# Designing a minibinder for YjcF

A phenylalanine on a loop of YjcF, a bacterial GNAT family acetyltransferase, sits at the center of this binding site, with tyrosines and arginines nearby. A 74-residue minibinder meets it with its second and third helices.

All structures and binding outcomes here are computational predictions, and none has been measured in an experiment.

Target: MKKTSNKSASLTQPTPNVRSKAHYQVKQVRWDSSEAVAIRQVRIAVFVEEQNVPREEEFDAIDPHAYHVVAYDANGQPCGTGRLYPDPFHPEWARIGRMAVLRGARGTGCGAAVMRALLAEAWKQGFRTVVLSAQVHAIGFYQRFGFVPYGAHYLDVNIPHQSMKLVMTHKPDEA

Starting binder: SLTPEELIKIIKKHLKELEKFKENPYIREQKAVYENGLKELEAGKATPKAIEELEDYIKYFETFIELMKELEKQ

The predicted pose of the binder on its target:
Amino acid sequence: MKKTSNKSASLTQPTPNVRSKAHYQVKQVRWDSSEAVAIRQVRIAVFVEEQNVPREEEFDAIDPHAYHVVAYDANGQPCGTGRLYPDPFHPEWARIGRMAVLRGARGTGCGAAVMRALLAEAWKQGFRTVVLSAQVHAIGFYQRFGFVPYGAHYLDVNIPHQSMKLVMTHKPDEA
Amino acid sequence: SLTPEELIKIIKKHLKELEKFKENPYIREQKAVYENGLKELEAGKATPKAIEELEDYIKYFETFIELMKELEKQ
Repeated sequence: MKKTSNKSASLTQPTPNVRSKAHYQVKQVRWDSSEAVAIRQVRIAVFVEEQNVPREEEFDAIDPHAYHVVAYDANGQPCGTGRLYPDPFHPEWARIGRMAVLRGARGTGCGAAVMRALLAEAWKQGFRTVVLSAQVHAIGFYQRFGFVPYGAHYLDVNIPHQSMKLVMTHKPDEA
Repeated sequence: SLTPEELIKIIKKHLKELEKFKENPYIREQKAVYENGLKELEAGKATPKAIEELEDYIKYFETFIELMKELEKQ
């Protein structure tokens, strides 16, 4: 008689490709809207509370003018965010900053969904070069999108950082 | 393109100007790029890629400074 337990199929479904790549809905959130509380909640949790960034340094004058996105999980809870704005160092380039993913959503595709949405918007706005300052421990994440080291390696609020650059030669995939 | 000596002179001038600003992440990055570049130029070790990157930052320095002034007003 065939082994109908099918235990390999049953046991592998809880860890299938779907588990490593959870469903996230990424939306633009305007800074002057009531939904901006989601941006603040994620950034406070990650940067202020977890990484000890001083609260007065976390929110800045870029925020009202940047393009913001928030990733929401299947329960509609905000779990990731990032912002896009013209690079202060190279005005024809875009800069991504404030990339933040709640601890419980890390390693599940949340950060990738945020990144794809920001790169798609940069392309839509006419940018072809995108830059960011990566915390050194996160360089591997950005390298998966084709970012390479550029500019400097430095300390920011005692956290090591590396500037990185991506040149987009074709329209990026959307989130 | 600028000679190493010309780049060193410009970078030192710009570093002095940057000292006038309150520290923020953008000021820190600009200083870091310049300080690393200066170290490599003075040692005769700056690669063509490193020089190109320095020239990119130099090209927009005045625009950058005006933005930093605006951020300090807010």

Each mutant is made from, and compared with, the current lead, initially the starting binder. Substitutions are always in the binder.

## 1. Positions 33 and 60

V33 rests on the target's G151, while Y60 lies against H90, P91 and E92 and hydrogen-bonds to E92. What follows from V to I at position 33 with Y to E at position 60?

The mutant scores far below the lead and has no reliable placement. Isoleucine may crowd the target backbone, or glutamate may repel E92.

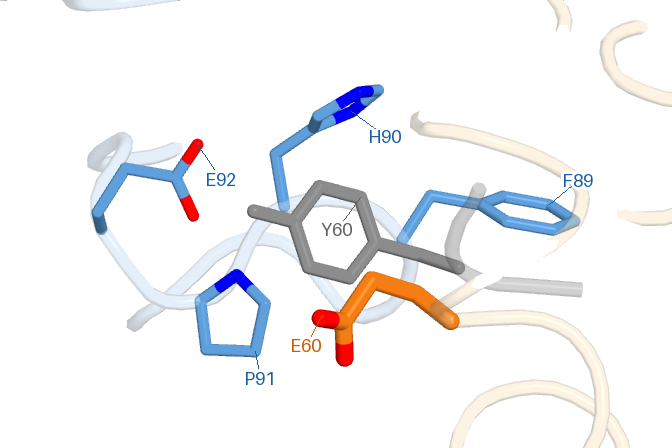
Y to E at position 60 near F89, H90, P91 and E92, with the old side chain gray, the new one orange and target residues blue. Throughout, dashed lines are the polar contacts of just the one model drawn; the text follows the consensus of the predictions, so the two can differ.

## 2. Position 56

D56 hydrogen-bonds to the target's Y150. What does D to G at position 56 do?

It is predicted to destabilize the complex greatly, leaving the binding mode uncertain. Glycine cannot make that bond and may loosen the helix in this sequence.

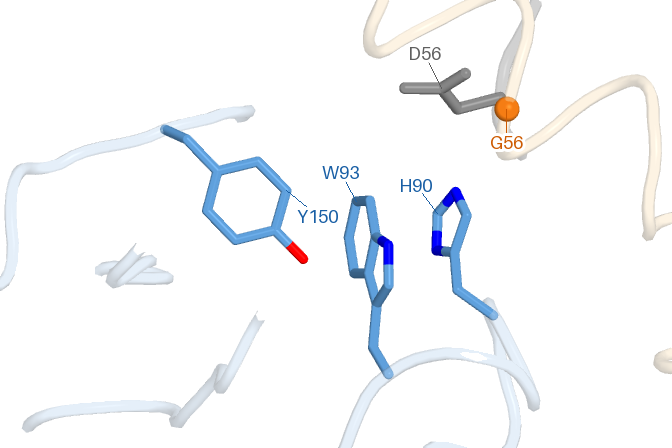
D to G at position 56, with target H90, W93 and Y150.

## 3. Positions 25 and 29

P25 touches the target's D156. E29 contacts F89 and Y154, forms a salt bridge with R95 and hydrogen-bonds to Y154 and S163. How does P to K at position 25 fare with E to Y at position 29?

This mutant is predicted to bind much more weakly. Tyrosine keeps the aromatic contacts but loses the polar ones, and lysine sits near the target's positive R98. Both plausibly hurt.

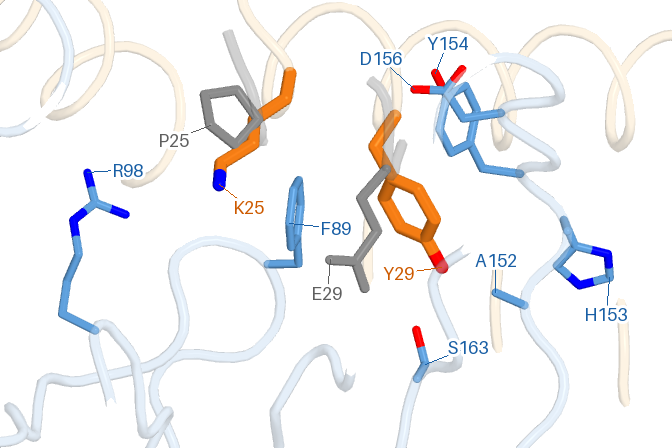
E to Y at position 29 and P to K at position 25, with target residues including F89, R98, Y154 and S163.

## 4. Position 64

F64 lies against the target's P88 and F89. What is the effect of F to K at position 64?

The design scores far below the lead, with no dependable model of the complex. A charged, flexible chain is probably a poor partner for these nonpolar rings.

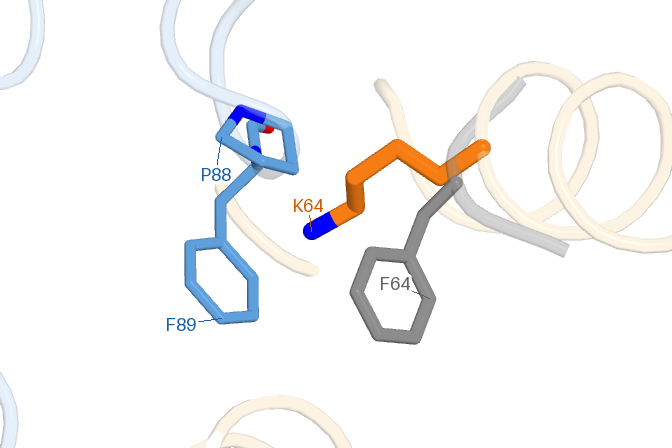
An overlay of F to K at position 64, with target P88 and F89.

## 5. Position 56

D56 offers its carboxylate to the target's Y150. How does D to H at position 56 compare?

Much weaker binding is predicted. Histidine leans on the target's H90 instead, the binder shifts, and its E29 loses R95 and Y154. That distant disruption may be the main cost.

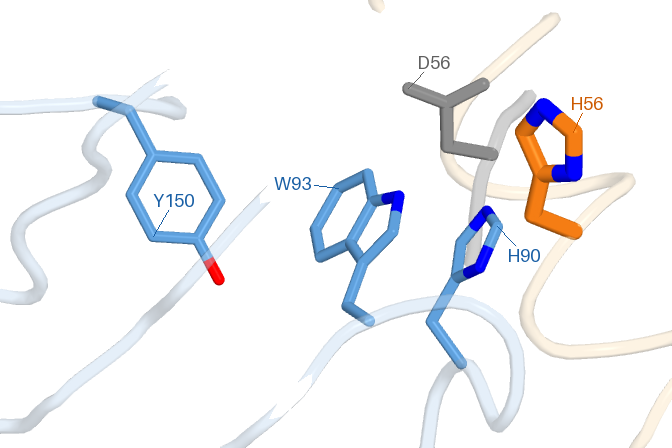
D to H at position 56, with target H90, W93 and Y150.

## 6. Position 49

K49 only grazes the target's P149. What happens with K to F at position 49?

The substitution is predicted to destabilize the complex severely, and no clear arrangement emerges. So slight an original contact does not explain this.

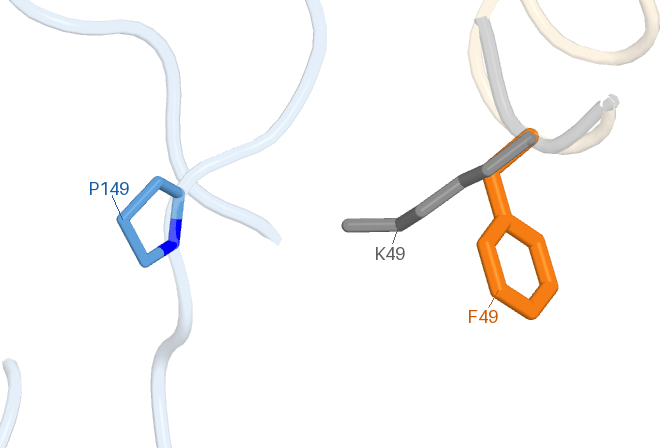
An overlay of K to F at position 49, with target P149.

## 7. Positions 30 and 36

Q30 rests against the target's F89, and N36 brushes A152 and H153. What comes of Q to A at position 30 with N to Q at position 36?

The pair scores far below the lead and cannot be placed with confidence. Alanine may leave F89 poorly covered, though neither substitution is tested alone.

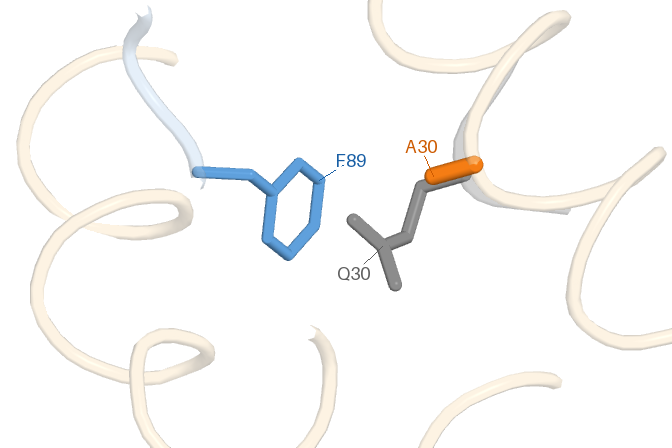
Q to A at position 30, with target F89.

## 8. Positions 33 and 53

V33 touches the target's G151, while E53 lies along Y150 and hydrogen-bonds to the G151 backbone. How does the binder respond to V to L at position 33 and E to M at position 53?

It is predicted to bind far more weakly, in no well-defined orientation. Methionine gives up the carboxylate that accepts this bond, and leucine may be too bulky.

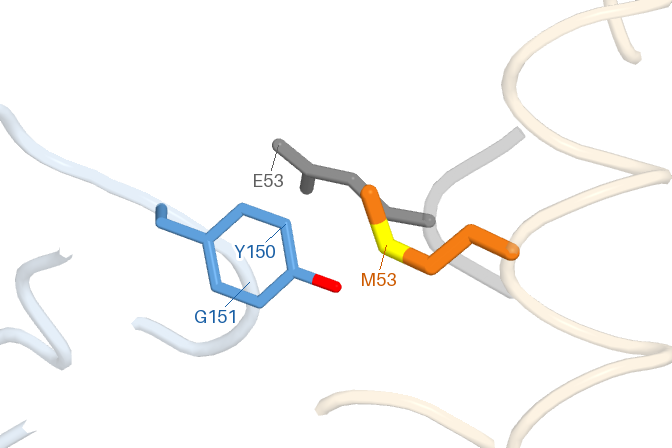
E to M at position 53, with target Y150 and G151.

## 9. Positions 29 and 71

E29 pairs with the target's R95, Y154 and S163, while L71 skims A61 and I62. What results from E to K at position 29 with L to E at position 71?

The mutant scores far lower, and its position on the target is unresolved. Putting a positive charge where R95 had a negative partner is a likely cause, although E71 may contribute.

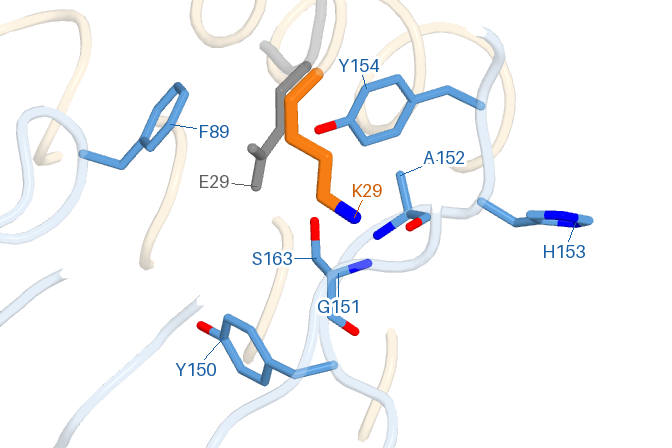
An overlay of E to K at position 29, with target residues including F89, Y154 and S163.

## 10. Positions 30 and 60

Q30 touches the target's F89, and Y60 spans H90, P91 and E92. What do Q to M at position 30 and Y to N at position 60 do together?

This mutant is predicted to bind more tightly and becomes the current lead. M30 stays against F89, N60 keeps only the P91 contact, and the binder's P25 draws away from D156. Methionine may suit the aromatic ring better than an amide does, but the two effects cannot be separated.

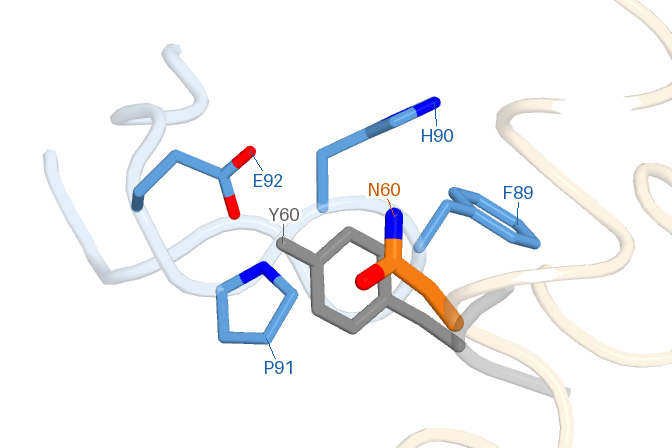
Y to N at position 60, with target F89, H90, P91 and E92.

## 11. Positions 49 and 53

K49 lightly touches the target's P149, and E53 reaches Y150 and the G151 backbone. What about K to E at position 49 with E to S at position 53?

The mutant scores below the current lead. E49 finds no lasting partner, and S53 hydrogen-bonds to Y150 instead of G151. The shorter serine may only partly replace glutamate.

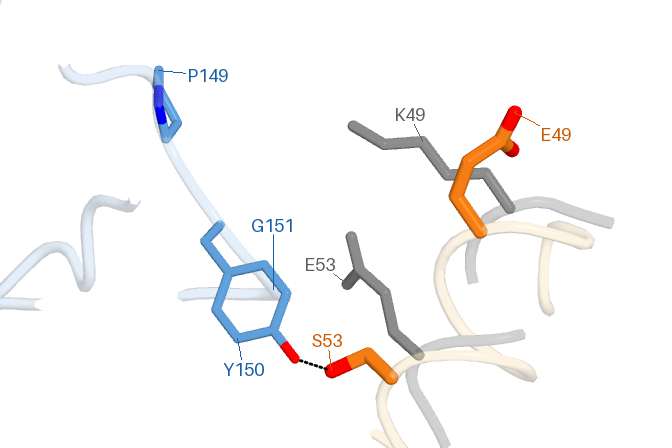
E to S at position 53 and K to E at position 49, with target P149, Y150 and G151.

## 12. Positions 56 and 67

In the current lead, D56 makes only glancing contact with the target's H90 and Y150, and L67 sits on P88. What follows from D to G at position 56 with L to I at position 67?

The pair is predicted to stabilize the complex, and both substitutions are carried forward. G56 just brushes H90, and I67 stays on P88. Unlike in mutant 2, D56 has no hydrogen bond to lose, which may make glycine tolerable. Either substitution could supply the gain.

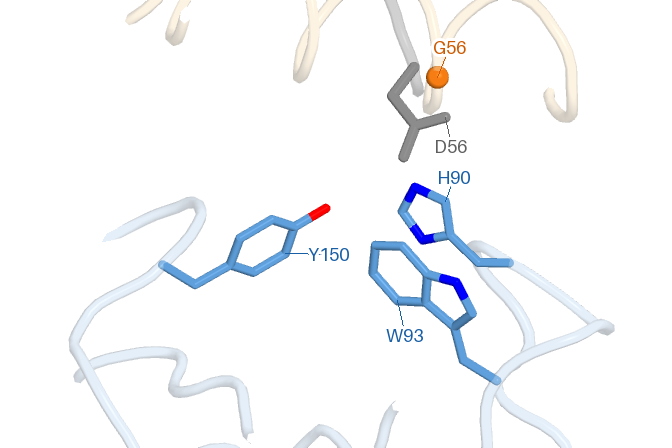
D to G at position 56, with target H90, W93 and Y150.

## 13. Positions 28 and 56

R28 lies against the target's Y154 and forms a salt bridge with D156, while G56 is just within reach of H90. How does R to K at position 28 fare with G to R at position 56?

Binding is predicted to be much weaker. K28 loses the salt bridge and merely grazes I159. R56 presses on H90, while the binder's E53 and Y57 lose Y150 and its Y26 stops resting on Y85. Lysine may lack the reach, and bulk at 56 may displace the helix.

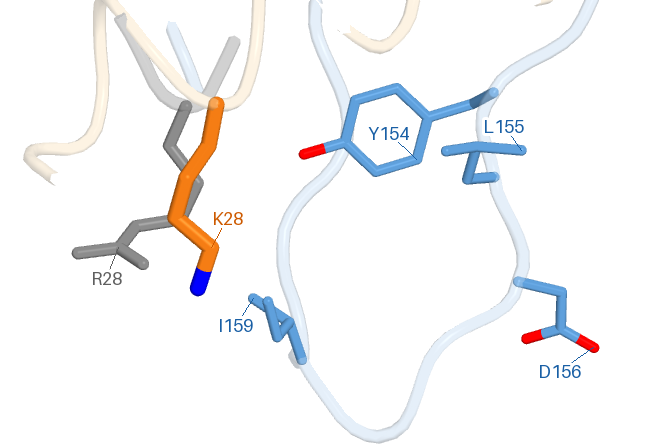
R to K at position 28, with target Y154, L155, D156 and I159.

## 14. Positions 53 and 64

E53 rests on the target's Y150, and F64 covers P88 and F89. What is the effect of E to A at position 53 with F to I at position 64?

The mutant scores far below the current lead, with no trustworthy docking position. Both side chains shrink, probably giving up useful surface.

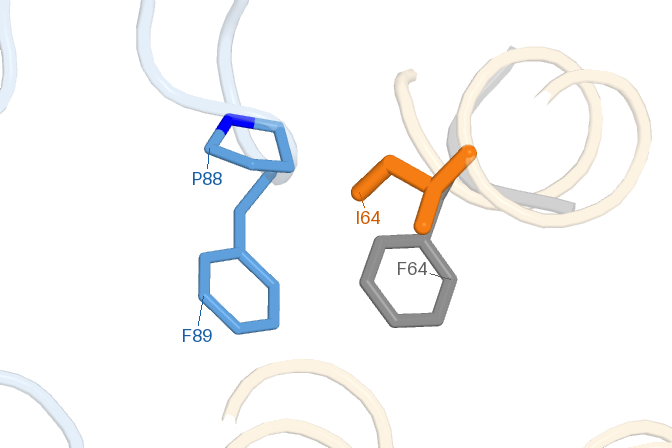
An overlay of F to I at position 64, with target P88 and F89.

## 15. Positions 60 and 64

N60 now hydrogen-bonds to the backbone of the target's F89 and touches P91, while F64 meets P88 and F89. What happens with N to S at position 60 and F to Y at position 64?

They are predicted to destabilize the complex greatly. The binder docks differently, with S60 bonding to the backbone of H137 and G140 and touching I139, and Y64 against H137. A shorter reach or an added hydroxyl may spoil the original fit.

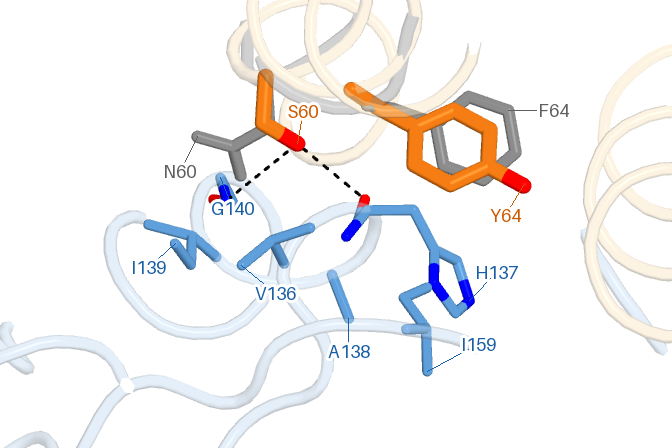
An overlay of N to S at position 60 and F to Y at position 64, with target residues including H137, I139 and G140.

## 16. Position 33

V33 lightly contacts the target's G151 and A152. What does V to I at position 33 do alone?

The mutant is predicted to bind far more weakly. I33 holds no consistent contact, and the binder's N60 loses P91. The extra carbon may disturb how the helices sit, though the contacts hardly explain so large a loss.

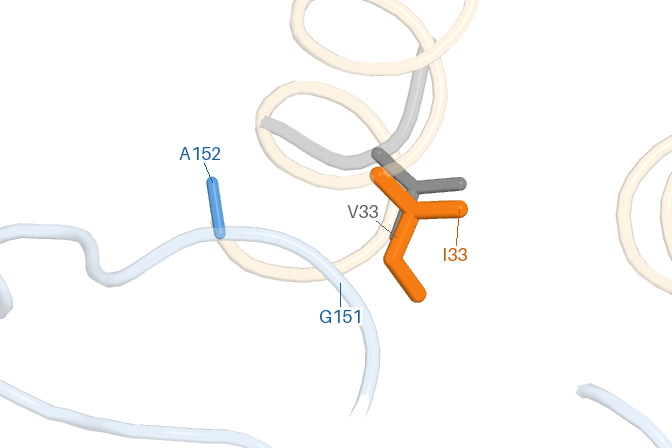
V to I at position 33, with target G151 and A152.

## 17. Position 25

P25 makes only faint contact with the target's D156. How does P to E at position 25 compare?

It scores above the current lead and replaces it. E25 forms a salt bridge with the target's R98, which seems to outweigh repulsion from the target's nearby D60. The binder's E53 regains its hydrogen bond to G151, while its N60 loses P91.

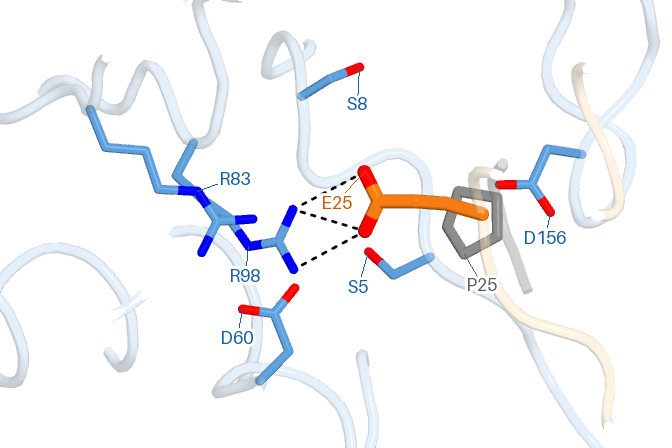
P to E at position 25, with target residues including D60, R83, R98 and D156.

## What the target favors

Mutant 17 is the best design overall, carrying E25, M30, G56, N60 and I67. It is predicted to bind much more tightly than the starting binder, with a confidently modeled interface.

Final binder: SLTPEELIKIIKKHLKELEKFKENEYIREMKAVYENGLKELEAGKATPKAIEELEGYIKNFETFIEIMKELEKQ

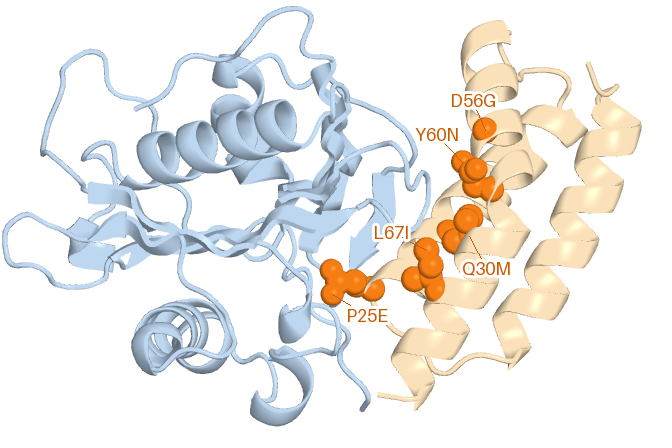
The final complex, with the target pale blue, the binder pale orange and side chains that differ from the start as orange spheres.

The predictions favor nonpolar and aromatic cover for the target's P88 and F89, supplied by the binder's Y26, M30, Y57, F64 and I67. Around this core they favor matched charges: binder E25 with target R98, E29 with R95, and R28 with D156. The binder's E53 and N60 add hydrogen bonds to the target backbone.

The models argue against enlarging V33, placing histidine or arginine at 56, or putting phenylalanine at 49. Lysine at 25, 28 or 29 also looks unfavorable, although each of these, like arginine at 56, is tested only alongside another substitution. The predictions favor keeping phenylalanine at position 64, since every mutant that replaces it scores far lower.